User: Here are the two chains, numbered sequentially from the first residue, so the nanobody's numbers don't follow an antibody scheme.
Target, an Activator of Hsp90 ATPase homologue 1/2-like C-terminal domain-containing protein from Proteiniclasticum: MNKDAIKICVKLPAVTKTVYETMLDPTKICFWRVPKDMECTLHEFQPFVGGWIRISLTYLDDTQVGKTGEHTDTYHGRFMELKPYEKIVEELQFESAEESLKNRMTLTFLLEEIKEGTKLTVIHEGLPESISMKDNEQGWLEALEQLRKILLLKEETIL
Starting nanobody: QVQLVETGGGLVQAGGSLRLSCAASGNVNSNMAYGWYRQAPGKQRELVAAIASSGRTVYADSVQGRFTISRDNAKNAVYLQMNSLTPEDTAVYFCNAVGFSPLRRGRLLEYWGQGTQVTVSS

Here is the predicted structure of the unmutated complex.
């Protein structure tokens, strides 16, 4: 396990089935899985084991330099594990010519039923050393807040 | 557009209670969801409580059992009842509203109020 792991826990107002299905819904990825100051482009998102993932996050402020291009952070990978309503594991890599940014990252989502809905734990391991853990954590907090908002609007948040 | 106006903040002794109100106006509807967020000086804005369009609620761990969020769709109002207040609850409290955009197919529209100060003295 790499020392550069991020772990975040949030409560979501929906049962684990709804959360799981929302997180794996390609039509929802760019609403929530994006930091506040960026826009998201979904290139590939095949939610089955071995399925491809490819996403670009582009800074809205064109003075910012991305990890993989001028204003863009592009990454790709595969779904490694999908346990319905319980666990999602992705293996991801930034698309960069710079070798220090090519670390294989592991992204784990754990879903646990609680009285209020779902406790979601996000574990992001293997971040390149050049990437601030604080900035990456903030990006996840912003994304998870958007996920909560999507779930607040769904009619099936309680079964 | 939706405008949100918070009222009910103020100074209160530890152990006391306050009720915050948020009046929503403009293009509001019953499918909107609402939340109360707070921000203490030098800290990030954090969720305090949210209420889904379905009426389901969620609370931050730090306020669970002490705070109650509610909504009145007839009045387009959202409330936060805050009991057993402590100095750690001191912050600016913001009302938040979220809805799906009818014009941008599935896009979220988000609105914020100006905030109301809550100060809890020991």
Where does the nanobody sit?

Reply: Mostly against a target helix, E145 to L152, and the tail after it, L153 to L159. The target's K11 and P13 flank one side, and C30, F31 and the stretch from V34 to E39 flank another. The surface mixes greasy side chains (F31, I150, L152, L153) with basic ones (K11, R148, K149, K154) and a few acids. In the starting design, the binder's A33, A50 and A52 rest on L152, F100 on L153 and L108 on I150, while E110 pairs with K149 and D61 with K11. The structures are computed, and so are the verdicts: each comes from predicted interface scores, not from a measured affinity.

User: The first design makes one swap, S53D, in CDR2. What happens?

Reply: It is predicted to be harmless, with binding about level, so the starting design stays the incumbent. S53 shares a backbone-to-backbone hydrogen bond with the target's L152. D53 loses that and rests against K154 instead. Probably one modest contact replaces another, with the acid near a basic residue.

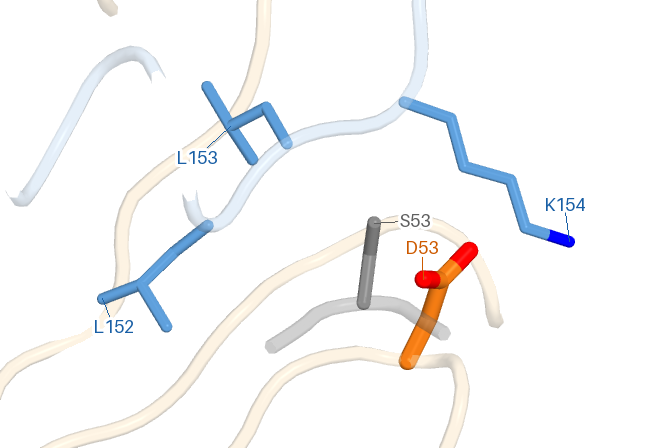
Close-up of S53D near the target's L152, L153 and K154, with the old side chain in gray, the new one in orange and target residues in blue. Only one of the repeated predictions is pictured each time, with dashes for its possible hydrogen bonds; a bond that most other predictions lack is treated as absent in the text.

User: Next is A33Y, in CDR1, on the same incumbent.

Reply: This design is predicted to bind worse, and A33 stays. The alanine sits against the target's L152. The model can't place the tyrosine's surroundings with confidence, so there are no new contacts to read. Size is a likely reason: a large ring replaces a very small side chain.

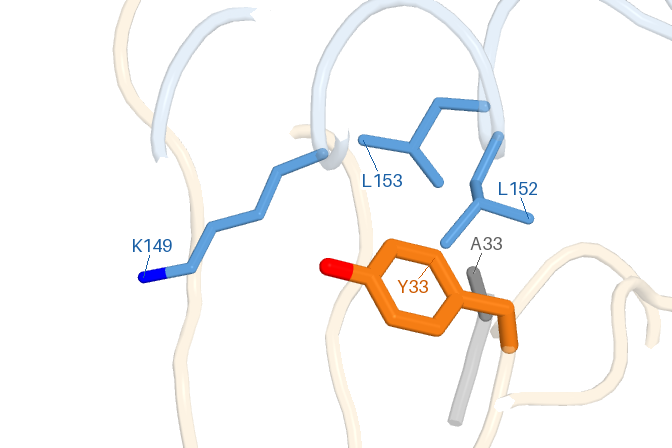
Close-up of A33Y beside the target's K149, L152 and L153.

User: And R56F, in CDR2?

Reply: Predicted affinity decreases, so R56 stays. The arginine lies against the target's P13, and its side chain hydrogen-bonds to the backbone of E116. Phenylalanine can't make such a bond, which may be the cost, though the binding pose of this design is too uncertain to show what replaces it.

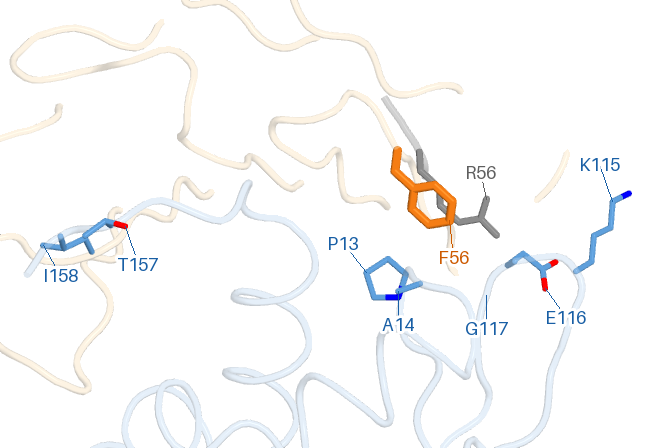
Close-up of R56F near the target's P13, A14, K115, E116, G117, T157 and I158.

User: Now four swaps together: V58P/F100T/L108E/E110D.

Reply: The design comes out behind in the prediction, and none of the four is kept. In the incumbent, V58 touches the target's K11 and P13, F100 rests on L153, L108 on I150, and E110 pairs with K149. The new arrangement isn't predicted reliably. Putting a charge at 108, beside a greasy isoleucine, is a plausible problem, but the blame can't be divided among four swaps.

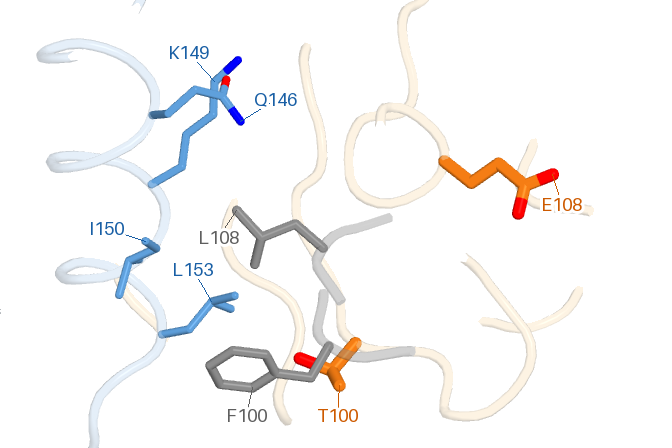
Close-up of F100T and L108E, laid onto the earlier design's pose, near the target's Q146, K149, I150 and L153.

User: What about N31D alone, in CDR1?

Reply: It is predicted to boost binding, so D31 is carried forward in a new incumbent. The contacts don't explain why. Residue 31 only grazes the target's L153 before and after. Elsewhere, Y59 gains a backbone hydrogen bond to K11, while S53 loses its backbone bond with L152.

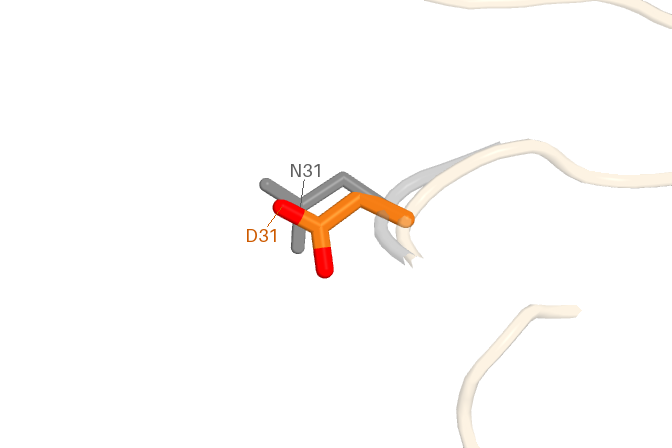
Close-up of N31D, with no target residue close enough to be drawn.

User: On that incumbent, G99E/E110D, both in CDR3?

Reply: Ahead again in the prediction, and both swaps are carried forward. Residue 99 makes only slight contact with the target's L153, as glycine or as glutamate. At 110, the shorter aspartate keeps the salt bridge with K149 but no longer lies against that lysine. Extra negative charge near a basic stretch may help, but the contacts don't show it, and the two swaps weren't separated.

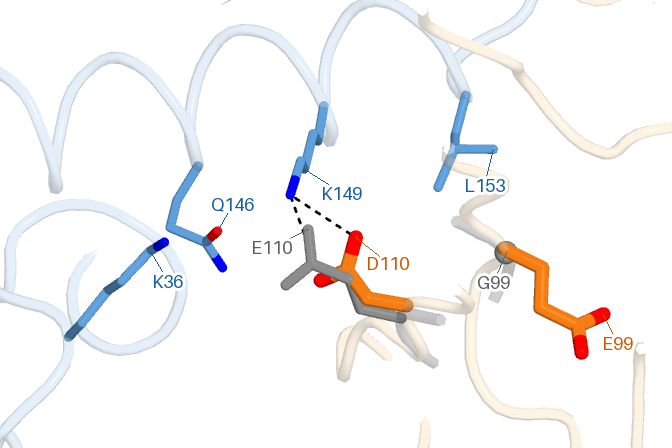
Close-up of G99E and E110D near the target's K36, Q146, K149 and L153.

User: Then D31W/R56E/V98I/G106E?

Reply: This one is predicted to be harmful, by a wide margin, and the incumbent stands. There, D31 lies near the target's E155, a like charge; R56 touches P13 and its side chain bonds to that residue's backbone; V98 rests on K149 and L153; and G106 just reaches F31. No trustworthy set of contacts replaces these. Reversing the charge at 56 may disrupt the arginine's role, but no single swap can be held responsible.

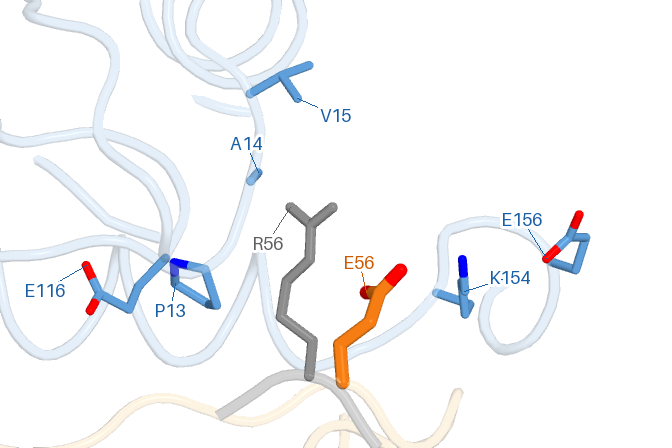
Close-up of R56E near the target's P13, A14, V15, E116, K154 and E156.

User: G106Y/R107K, further along CDR3?

Reply: No real change in predicted affinity, so neither swap is adopted. The contacts do grow: Y106 covers the target's C30 and F31, where glycine only brushed F31, and L108 now reaches F31 too. K107 lightly touches F31, K36 and M38. The aromatic ring seems to suit this greasy patch, yet the added contact earns no predicted gain.

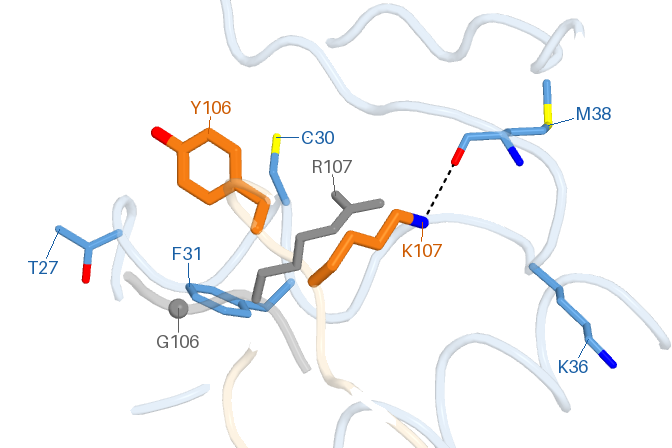
Close-up of G106Y and R107K near the target's T27, C30, F31, K36 and M38, with the old binder laid onto the new pose.

User: Suppose the same two swaps come with two others: V58D/F100Y/G106Y/R107K.

Reply: Now the design is predicted to bind better, and all four swaps are carried forward. D58 rests on the target's P13, where V58 had touched K11. Y100 lies against F31 and L153, and Y106 against C30 and F31. K107's side chain hydrogen-bonds to the backbone of M38. D31 also forms a salt bridge with K154, and S53 regains its backbone bond with L152. Since G106Y/R107K alone made no difference, the gain probably needs V58D, F100Y or both, though which one is unresolved.

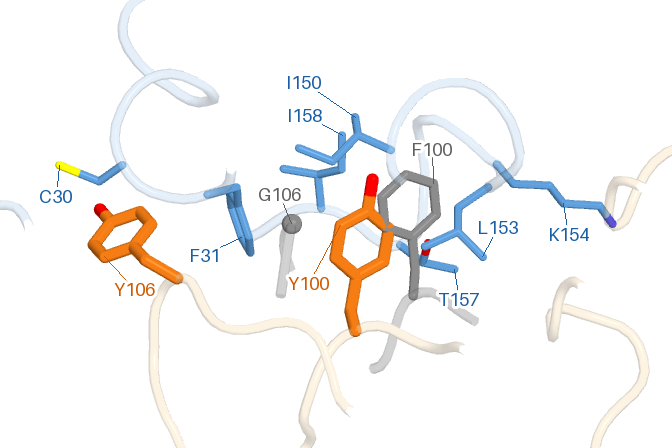
Close-up of F100Y and G106Y near the target's C30, F31, I150, L153, K154, T157 and I158.

User: From there, S53A/Y100P/Y106G/K107S?

Reply: Predicted affinity decreases sharply, and the incumbent keeps its place. This design gives up two aromatic rings, Y100 on the target's F31 and L153 and Y106 on C30 and F31, along with K107's bond to M38's backbone. S53's bond with L152 can't be traced either, because the new pose is unreliable. Losing both rings is a reasonable suspect, but the four swaps came together.

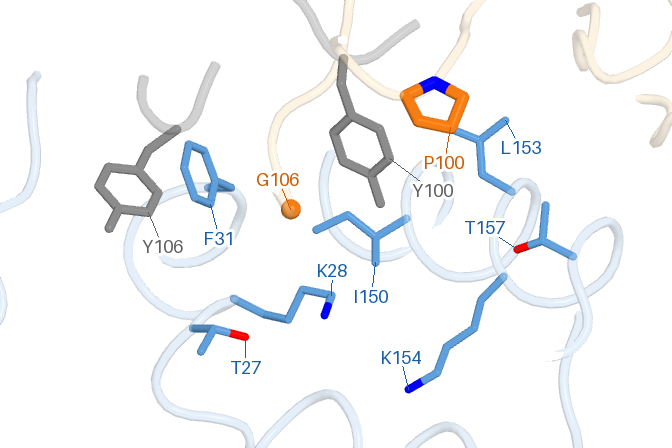
Close-up of Y100P and Y106G near the target's T27, K28, F31, I150, L153, K154 and T157.

User: A52G/R104L?

Reply: Predicted to be harmless, but with no gain, so A52 and R104 remain. G52 makes less contact with the target's L152 than alanine did, and L104 loses R104's faint touch on E39 and L60. Other contacts shift both ways: D58 gains a salt bridge with R148, while D31 loses its own with K154 and L108 no longer rests on Q146 or I150. These changes may roughly cancel.

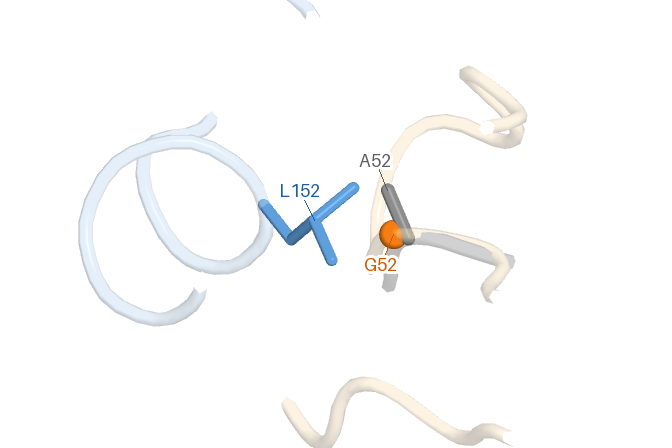
Close-up of A52G beside the target's L152.

User: And A52M/D58F/V98E/Y100S?

Reply: Far behind in the prediction; nothing is carried over. In the incumbent, A52 sits on the target's L152, D58 on P13, V98 on K149, and Y100 on F31 and L153. The replacement contacts can't be read with any confidence. Serine is too small and polar to stand in for tyrosine's ring, which may matter, but the other three swaps could matter as well.

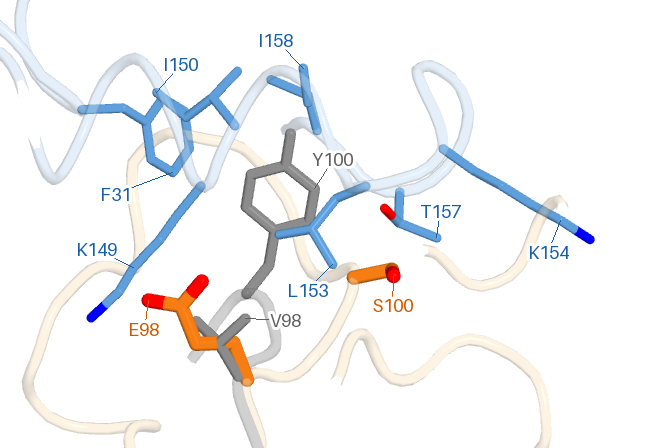
Close-up of V98E and Y100S, laid onto the earlier design's pose, near the target's F31, K149, I150, L153, K154, T157 and I158.

User: A single swap now, L108D?

Reply: It is predicted to diminish binding severely, so L108 stays. Here one swap accounts for the whole drop. The leucine rests on the target's Q146 and I150; aspartate is smaller and charged, a poor match for a greasy contact. The model finds no dependable pose for it.

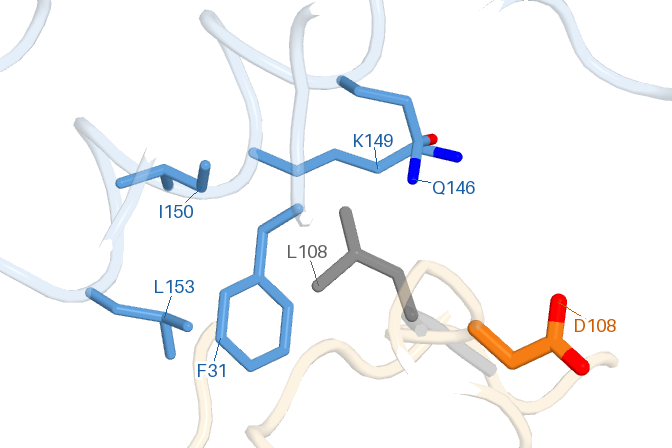
Close-up of L108D near the target's F31, Q146, K149, I150 and L153.

User: Back in CDR1, A33L?

Reply: This design comes out ahead in the prediction and becomes the incumbent, with L33 on board. Alanine touched only the target's L152; leucine reaches K149, L152 and L153. It probably fills greasy space that alanine left open, without tyrosine's bulk. Elsewhere, R56 now rests on L152, D58 pairs with R148, and Y100's side chain bonds to the backbone of K154, while S53's backbone bond with L152 goes.

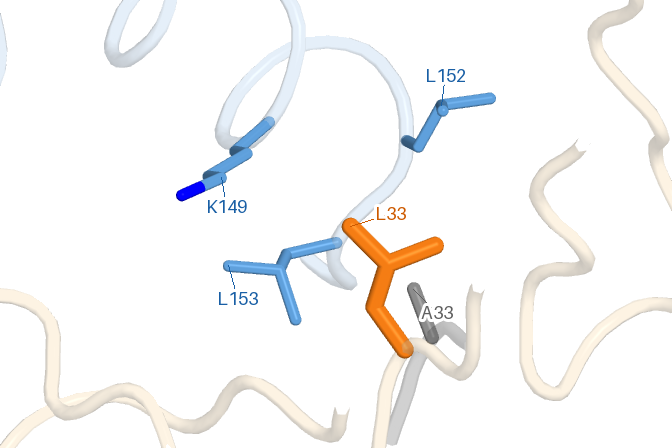
Close-up of A33L beside the target's K149, L152 and L153.

User: With L33 in place, L108D once more?

Reply: Again it is predicted to bind much worse, and the leucine remains. L108 now touches the target's K149 as well as Q146 and I150. A nearby lysine might seem to welcome an acid, but losing the greasy side chain appears to cost more.

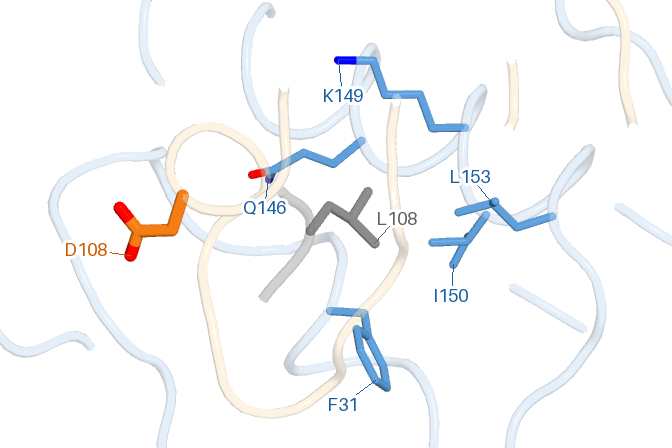
Close-up of L108D, laid onto the earlier design's pose, near the target's F31, Q146, K149, I150 and L153.

User: And D58E/Y59W/R104S/K107Y?

Reply: Predicted to be strongly harmful, so the incumbent is unchanged. This time the contacts are readable. E58 keeps the salt bridge with the target's R148 but loses the one D58 made with K11. W59 lacks Y59's backbone bond to K11, and Y107 lacks K107's side-chain bond to the backbone of M38. Y100's bond to K154 goes too. The lost polar contacts probably add up, though their shares are unknown.

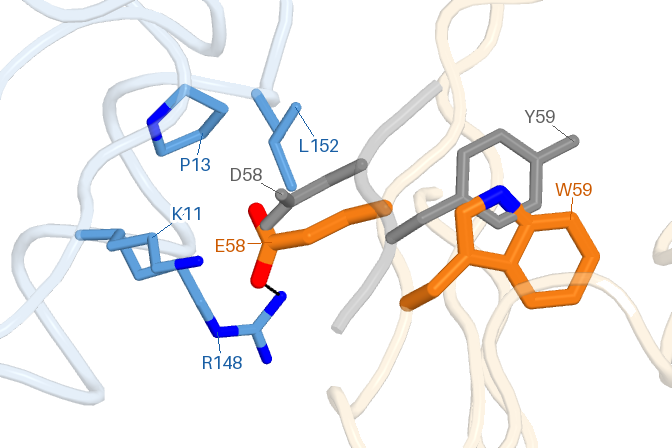
Close-up of D58E and Y59W near the target's K11, P13, R148 and L152.

User: So which design is best overall, and what does it carry?

Reply: The one that gained A33L. It holds N31D/A33L/V58D/G99E/F100Y/G106Y/R107K/E110D and is predicted to bind far better than the start.
Best design: QVQLVETGGGLVQAGGSLRLSCAASGNVNSDMLYGWYRQAPGKQRELVAAIASSGRTDYADSVQGRFTISRDNAKNAVYLQMNSLTPEDTAVYFCNAVEYSPLRRYKLLDYWGQGTQVTVSS

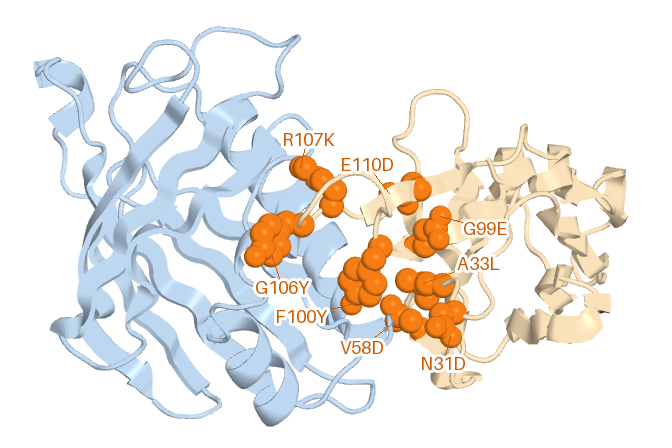
The whole complex, target in pale blue and binder in pale orange, with the side chains that differ from the start as orange spheres.

User: What does this target want from a binder?

Reply: The predictions favor a greasy center ringed by well-placed charges. The clearest lesson is at 108: keep leucine against the helix, since aspartate alone fails badly on two backgrounds. At 33, leucine beats alanine, while tyrosine does worse than alanine. At 56, arginine is favored over phenylalanine, and glutamate appears only in a failing group.

Around that center, acids suit the basic residues: D58 faces K11 and R148, D110 faces K149, and D31 can pair with K154. Only N31D was tested alone, and its gain came before that pairing appeared. Charge isn't enough by itself, as the group containing D58E suggests.

Tyrosine at 100 and 106 covers the greasy area around F31, and K107 reaches M38's backbone. Threonine, proline and serine at 100 all occur in losing groups, so the case for an aromatic there is suggestive, not proven. Position 52 tolerates glycine in a neutral pair, while methionine there appears only in a failing group, so a small residue is the safer choice. Above all, avoid putting an acid at 108, and be wary of changing several contact residues at once.